Mutations in a helical minibinder against a Ruminococcus DUF7832 protein

A tryptophan near the N terminus presents its broad indole ring at the binding site of the target, a DUF7832 domain-containing protein from Ruminococcus. Its partner here is a 67-residue minibinder. All structures and outcomes below are computational predictions, untested by experiment.

Target sequence: MAIDRADWHWDSAEKLYRETHGITGELTDEQENEIWLLAGDHIGMFLRWIIENGFEGEEADPDHCEDVRRGRMSGAEFLMWDCDGKLWDEDIREDILPFAKAYYEKQFFDDYGECCGGDTPCYGFISGEEDYARLRERIDAAFEAYYEEDYGNG

Starting binder sequence: SIMEKKRRKAELEVLLEAFRQTFSFFENNGLIKSSSMKRAFVEAMASIEEQISELEKEIRKLEGGAQ

Structure prediction before any mutation:
């Protein structure tokens, strides 16, 4: 079951991209790749948090997950190239899935919008390290509240 | 019946695409006024896809049993 998909956001991301760059003709492969990363940036940021905490599903490529943890691959790149642009239940460790679905459904879009991209419209930016640092604190707090766990020095 | 389930699945597939097109229209025309509106669209599309997946499993089971 899909939690979210980049292709559901494609039309909106493409329209903004064309307006921003003055593009009226055919897109190049590079431009299409950029739009996919823009459309999936919010999904990729959540997936980065999943991977950095070791919460990825069993079938996730362990080398690419390490690339995400080390900053060699973005969450959106992992989403697009490893997950075919789709965030499925199976992409999340089974014991974390109840939290992930509840948080994504109820709170994630608010937190992403408040933490990432400043005043730039959704689909108009790739989230940076400072954006993620703010978002991570929000997701960490929600995770702790959901499980009522003490994350101490952890 | 298998045919009723296939008909329902096809109806849900049309509904999913209608929601996706409506979501795009709303975003592109400044009609998404809050994160909760965006969340509601994404949540609805995910729910429809779940129903499609359940029907696919049921159809596959019945077709396998009919062989």
């Amino acid at each position: 079951m899909a939690i979210d998909r980049a292709d559901w956001h494609w039309d909106s991301a493409e329209k903004l991209y064309r307006e921003t760059h003055g593009i009226t003709g055919e897109l190049t492969d590079e431009q299409e790749n950029e739009i996919w990363l823009l459309a999936g940036d919010h999904i990729g940021m959540f997936l980065r948090w999943i991977i950095e905490n070791g919460f990825e599903g069993e079938e996730a490529d362990p080398d690419h997950c390490e690339d995400v943890r080390r900053g060699r691959m973005s969450g959106a790149e992992f989403l697009m190239w490893d997950c075919d642009g789709k965030l499925w239940d199976e992409d999340i460790r089974e014991d974390i899935l109840p939290f992930a679905k509840a948080y994504y459904e109820k709170q994630f879009f608010d937190d992403y919008g408040e933490c990432c991209g400043g005043d730039t419209p959704c689909y108009g930016f790739i989230s940076g390290e400072e954006d993620y640092a703010r978002l991570r604190e929000r997701i960490d707090a929600a995770f702790e509240a959901y499980y009522e766990e003490d994350y101490g020095n952890g | 019946s298998i045919m009723e389930k296939k008909r329902r699945k096809a109806e849900l597939e049309v509904l999913l695409e209608a929601f996706r097109q409506t979501f795009s229209f709303f975003e592109n025309n400044g009609l998404i006024k809050s994160s909760s509106m965006k969340r509601a669209f994404v949540e609805a599309m995910a729910s429809i896809e779940e129903q499609i997946s359940e029907l696919e499993k049921e159809i596959r089971k019945l077709e396998g049993g009919a062989q």

The binder's first helix faces that tryptophan, Trp8, along with target His9, Asp11, Ser12, Lys15 and Tyr123. Its second helix runs from target Phe109 and Asp110 past Trp8 to Arg5 and Met1. Each design mutates the incumbent, meaning the best binder so far, which is initially the starting sequence.

The modeled complex suggests that mutating lysine 38 to glycine loosens binding. The lysine rests against target Phe109, whereas the variant cannot be placed reliably on the target. Glycine removes that side chain and may also destabilize the second helix.

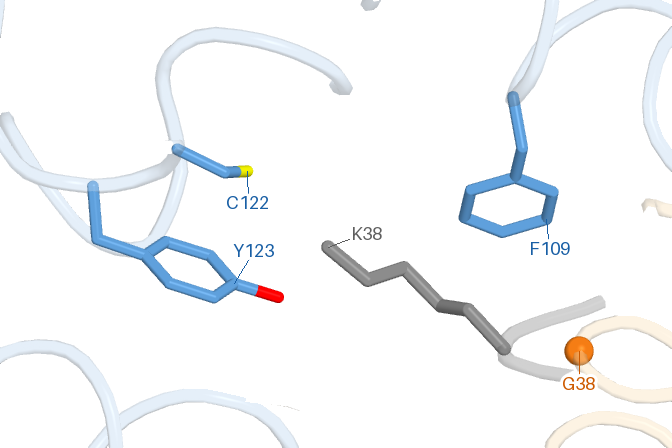
Lysine 38 to glycine, with the old side chain in gray, the new residue in orange and target Phe109, Cys122 and Tyr123 in blue. These views use one predicted model apiece and draw its polar contacts as dashes; only those that persist from model to model count as bonds in the text.

When glutamate 27 is changed to serine, the predicted complex is weaker. The glutamate lies against target Ser12 and Tyr123 and hydrogen bonds to both. Serine is probably too short to bridge them, although the variant's binding geometry is uncertain.

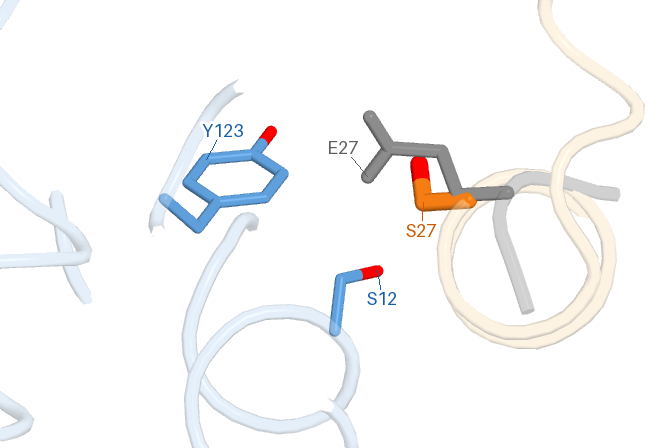
Glutamate 27 to serine, overlaid on the earlier pose, with target Ser12 and Tyr123.

The alanine 46 to leucine variant is predicted to lose affinity. The alanine only grazes target Ala2, Ile3 and Trp8. Leucine may be too large for this space, but no dependable arrangement emerges to confirm crowding.

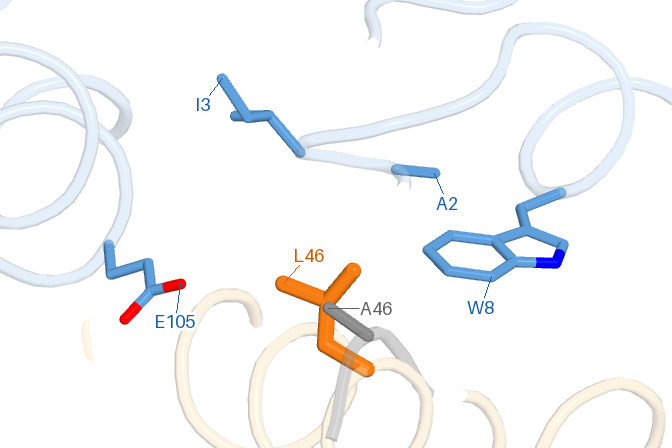
Alanine 46 to leucine, with target Ala2, Ile3, Trp8 and Glu105.

With valine 42 mutated to alanine, modeled binding appears diminished. The valine sits against target Asp4 and Phe109, and removing two methyl groups plausibly leaves a gap. The variant's own contacts cannot be assigned with confidence.

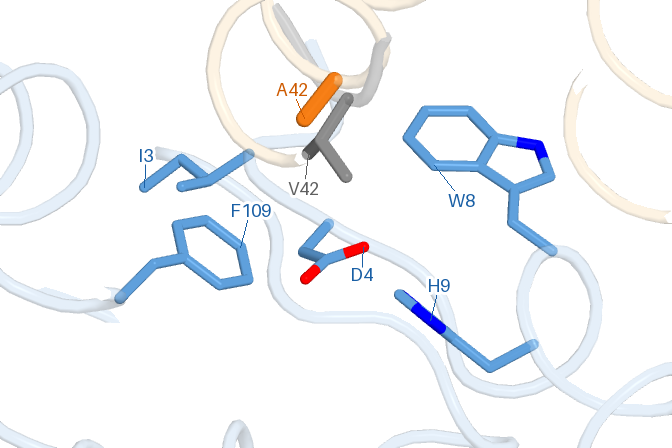
Valine 42 to alanine, overlaid on the earlier pose, with target Ile3, Asp4, Trp8, His9 and Phe109.

The computed verdict on glutamate 49 to aspartate is greatly improved binding. Both acids form a salt bridge with target Arg5, but aspartate also meets Trp8. Being one methylene shorter, it may hold the charge pair in a more compact arrangement beside the ring. This design becomes the incumbent.

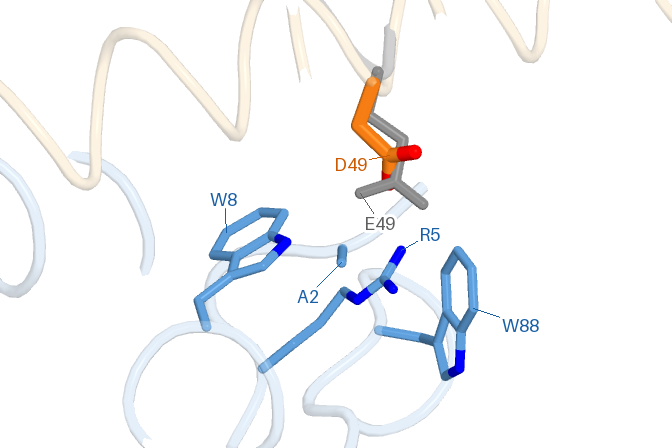
Glutamate 49 to aspartate, with target Ala2, Arg5, Trp8 and Trp88.

Modeling suggests that methionine 45 to glutamate, combined with aspartate 49 to glutamate, loosens binding greatly. In the incumbent both residues touch target Trp8, and the aspartate pairs with Arg5. The variant has no trustworthy placement. It reverses the previous mutation and replaces a nonpolar neighbor of the indole with a charge, so both changes may contribute.

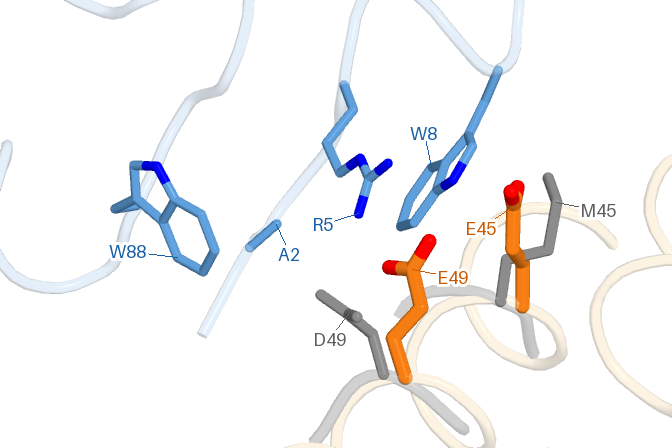
Methionine 45 to glutamate and aspartate 49 to glutamate, overlaid on the earlier pose, with target Ala2, Arg5, Trp8 and Trp88.

When lysine 38 is changed to isoleucine, the predicted complex is much weaker. Isoleucine retains contact with target Phe109, binder Ser24 now touches target Asp11, and binder Asp49 gains a hydrogen bond to the backbone of target Ala2. These contacts do not explain the loss. Together with the glycine result, it suggests that lysine's reach or charge matters.

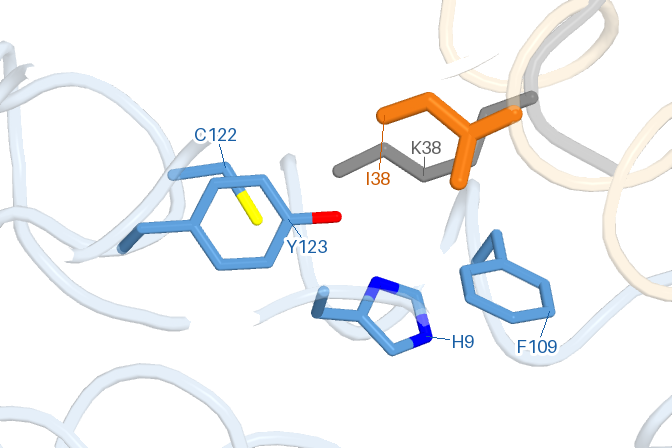
Lysine 38 to isoleucine, with target His9, Phe109, Cys122 and Tyr123.

The design combining asparagine 28 to tyrosine with serine 35 to asparagine loses much of its predicted affinity. Position 28 stays against target Lys15 and adds a hydrogen bond through its own backbone. Position 35 keeps its contacts with target Phe109 and Asp110 and adds a bond to the Phe109 backbone. Elsewhere, binder Ser24 engages target Asp11, while target Trp8 gains binder Phe23 as a neighbor but loses binder Ala46 and Asp49. The lost packing may outweigh the added bonds, though neither mutation can be singled out.

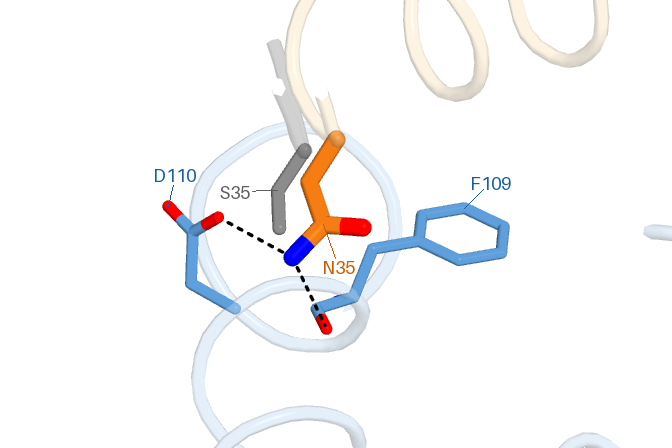
Serine 35 to asparagine, with target Phe109 and Asp110.

With methionine 45 mutated to glycine, modeled binding appears sharply diminished. The methionine lies against target Trp8, and without it no reliable complex is obtained. Loss of nonpolar cover for the ring and a more flexible helix are both plausible causes.

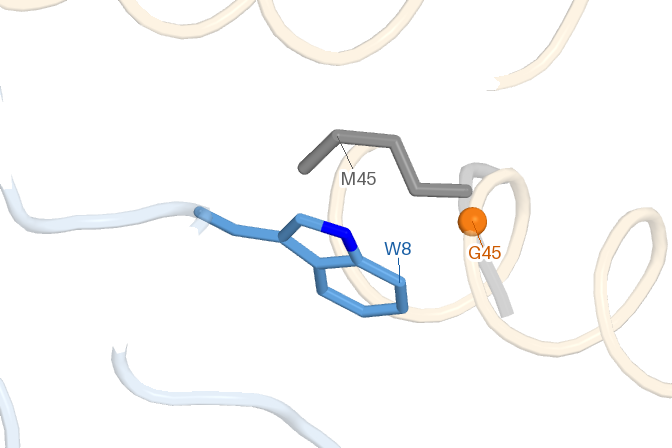
Methionine 45 to glycine, with target Trp8.

The computed verdict on arginine 39 to alanine together with glutamate 43 to asparagine is greatly improved binding. The arginine contacts target Glu105, Lys106 and Phe109, bonds to the backbone of the first two and forms a salt bridge with Asp110. Alanine keeps only the Phe109 contact. At position 43, an acid close to target Glu105 gives way to a neutral amide that hydrogen bonds to its backbone. Binder Asp49 also gains a bond to the backbone of target Ala2. Relief of charge repulsion may outweigh the arginine's lost contacts, but neither mutation is tested alone. Both join Asp49 in the new incumbent.

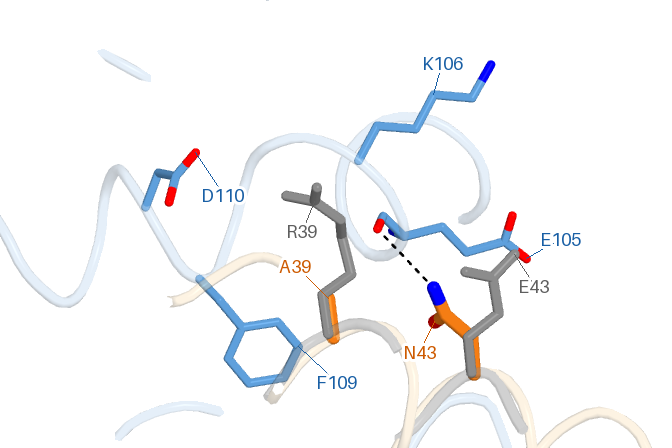
Arginine 39 to alanine and glutamate 43 to asparagine, with target Glu105, Lys106, Phe109 and Asp110.

The modeled complex suggests that valine 42 to isoleucine, paired with aspartate 49 to proline, loosens binding greatly. Isoleucine adds target Trp8 and His9 to the valine's contacts. Proline touches target Ala2 and Trp88 but gives up the Arg5 salt bridge, the Ala2 hydrogen bond and the Trp8 contact. Binder Asn43 loses its bond to target Glu105, while binder Asn28 gains one to target Ser12. Proline tends to disrupt helices and is a likely cause, but crowding by isoleucine cannot be excluded.

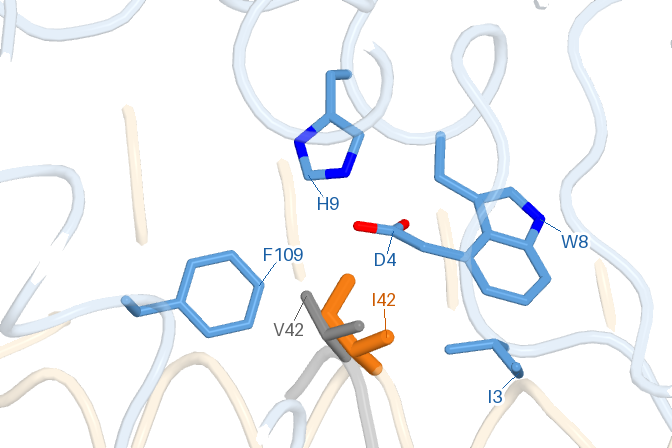
Valine 42 to isoleucine, with target Ile3, Asp4, Trp8, His9 and Phe109.

When alanine 46 is changed to valine, the predicted complex is about as tight as before. Valine keeps the contact with target Ile3 and adds Trp8. Binder Glu50 gains a salt bridge with target Lys101, while binder Lys38 loses a hydrogen bond to target Tyr123. These changes may cancel, and the incumbent retains alanine.

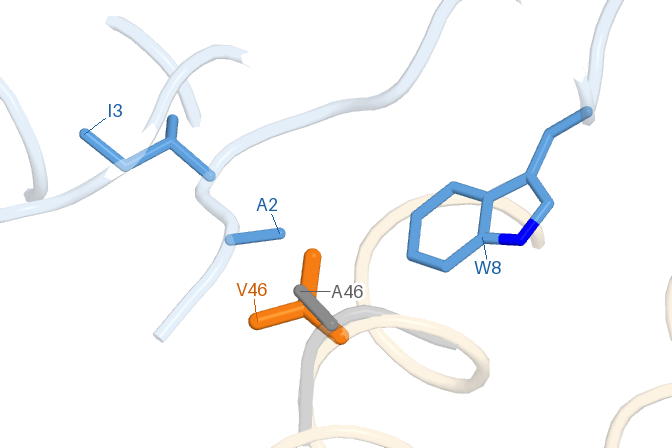
Alanine 46 to valine, with target Ala2, Ile3 and Trp8.

The serine 36 to glutamine variant roughly keeps its predicted affinity. Either side chain merely brushes target Asp110, so the longer amide seems to add nothing. The mutation is not carried forward.

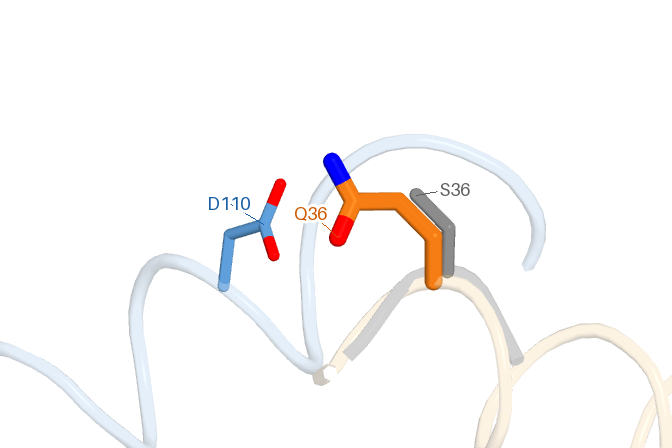
Serine 36 to glutamine, with target Asp110.

With serine 36 mutated to valine, modeled binding appears essentially unaffected. The serine's glancing contact with target Asp110 disappears, and valine finds no consistent partner. The position is probably peripheral, and serine stays.

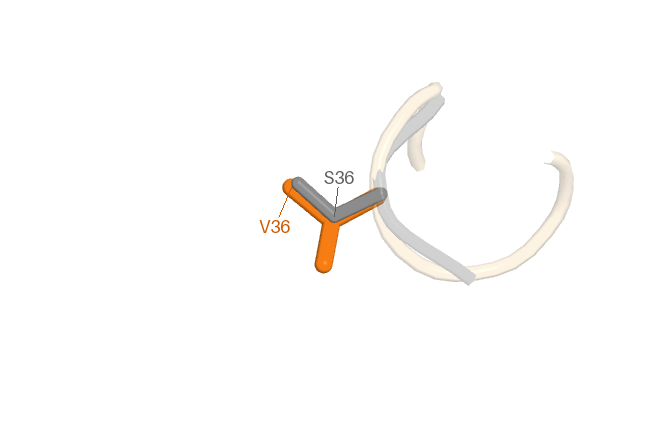
Serine 36 to valine, with no target residue near enough to draw.

The computed verdict on phenylalanine 23 to methionine plus asparagine 28 to serine is greatly reduced binding. Phenylalanine rests on target His9, whereas methionine only skims Trp8 and His9. Serine preserves the contact with target Lys15, and binder Asp49 loses its bond to target Ala2. Loss of aromatic packing is a reasonable explanation, although the two mutations are not separated.

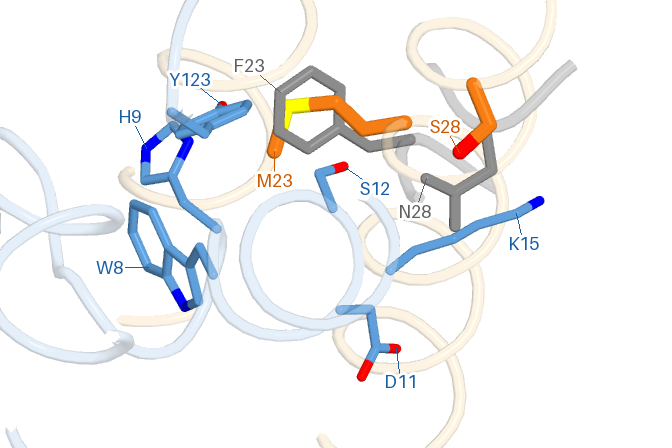
Phenylalanine 23 to methionine and asparagine 28 to serine, with target Trp8, His9, Asp11, Ser12, Lys15 and Tyr123.

Modeling suggests that glutamate 27 to alanine loosens binding. The hydrogen bonds to target Ser12 and Tyr123 vanish, leaving a faint contact with Ser12. Binder Ser35 and Lys38 also lose their bonds to target Asp110 and Tyr123, respectively, and new contacts with target Asp11 and Lys15 apparently fail to compensate. As with serine, a short side chain seems unable to replace the glutamate.

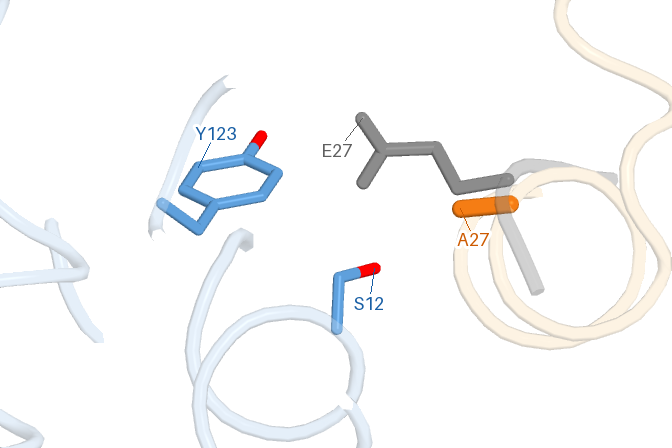
Glutamate 27 to alanine, with target Ser12 and Tyr123.

When glutamate 50 is changed to serine, the predicted complex is tighter. Serine stays against target Met1 and hydrogen bonds to the backbone of Ala2, while binder Asp49 loses its own bond there. Binder Ala46 and Asp49 now both lie against target Ala2, and Asp49 reaches target Trp88. The smaller residue may let the helix settle closer to the target's N terminus. This design becomes the incumbent.

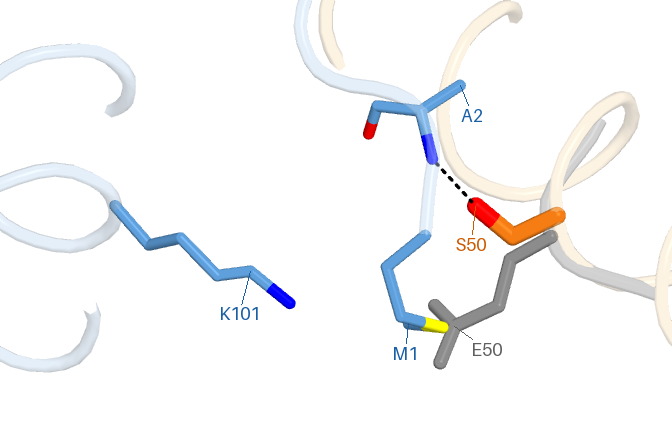
Glutamate 50 to serine, with target Met1, Ala2 and Lys101.

The methionine 45 to glutamine variant is predicted to lose affinity. Both side chains contact target Trp8, so contacts alone do not explain the difference. Glutamine is similar in length but polar, which, alongside the glycine and glutamate designs, suggests that the indole favors a sizable nonpolar partner.

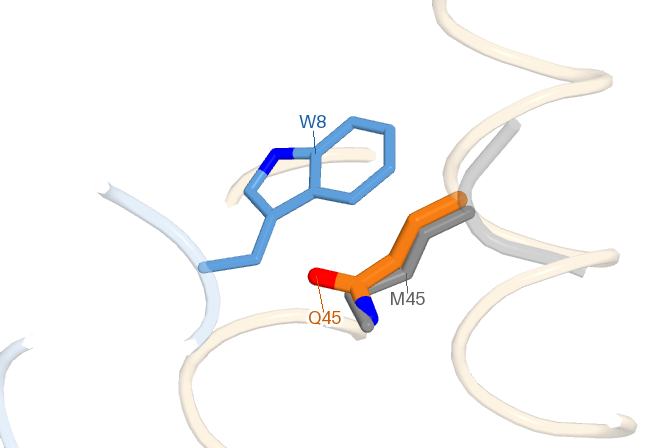
Methionine 45 to glutamine, with target Trp8.

The best design overall carries arginine 39 to alanine, glutamate 43 to asparagine, glutamate 49 to aspartate and glutamate 50 to serine. It is predicted to bind far better than the starting binder, and its interface is modeled with confidence.

Final binder sequence: SIMEKKRRKAELEVLLEAFRQTFSFFENNGLIKSSSMKAAFVNAMASIDSQISELEKEIRKLEGGAQ

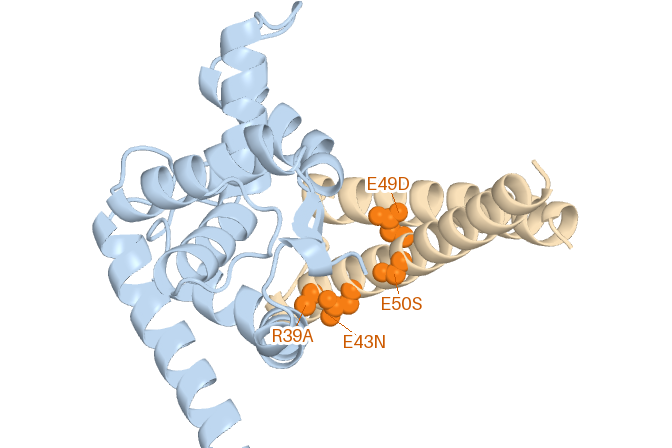
The final complex, with the target in pale blue, the binder in pale orange and side chains that differ from the start as orange spheres.

The predictions favor a binder that surrounds target Trp8 and covers Phe109. Near Trp8, this means nonpolar methionine at binder position 45, alanine or valine at 46, and a short acid at 49 to pair with target Arg5. Binder Leu16 and Arg20 also touch the ring but are not varied. Against target Phe109, lysine at 38 and valine at 42 are preferred. Glutamate at 27 bridges target Ser12 and Tyr123, and a small hydrogen-bonding residue at 50 suits the target's N terminus. Phenylalanine at 23, asparagine at 28, serine at 35, alanine at 39 and a neutral amide at 43 are supported only by paired mutations, while position 36 tolerates both substitutions tried.

The predictions disfavor shortening positions 27 or 42, glycine or isoleucine at 38, glycine or polar residues at 45, and leucine at 46. Less directly, they argue against proline at 49 and an acid facing target Glu105. They also favor preserving the fit around the target's aromatic rings over simply adding contacts, since several designs gain hydrogen bonds yet lose predicted affinity.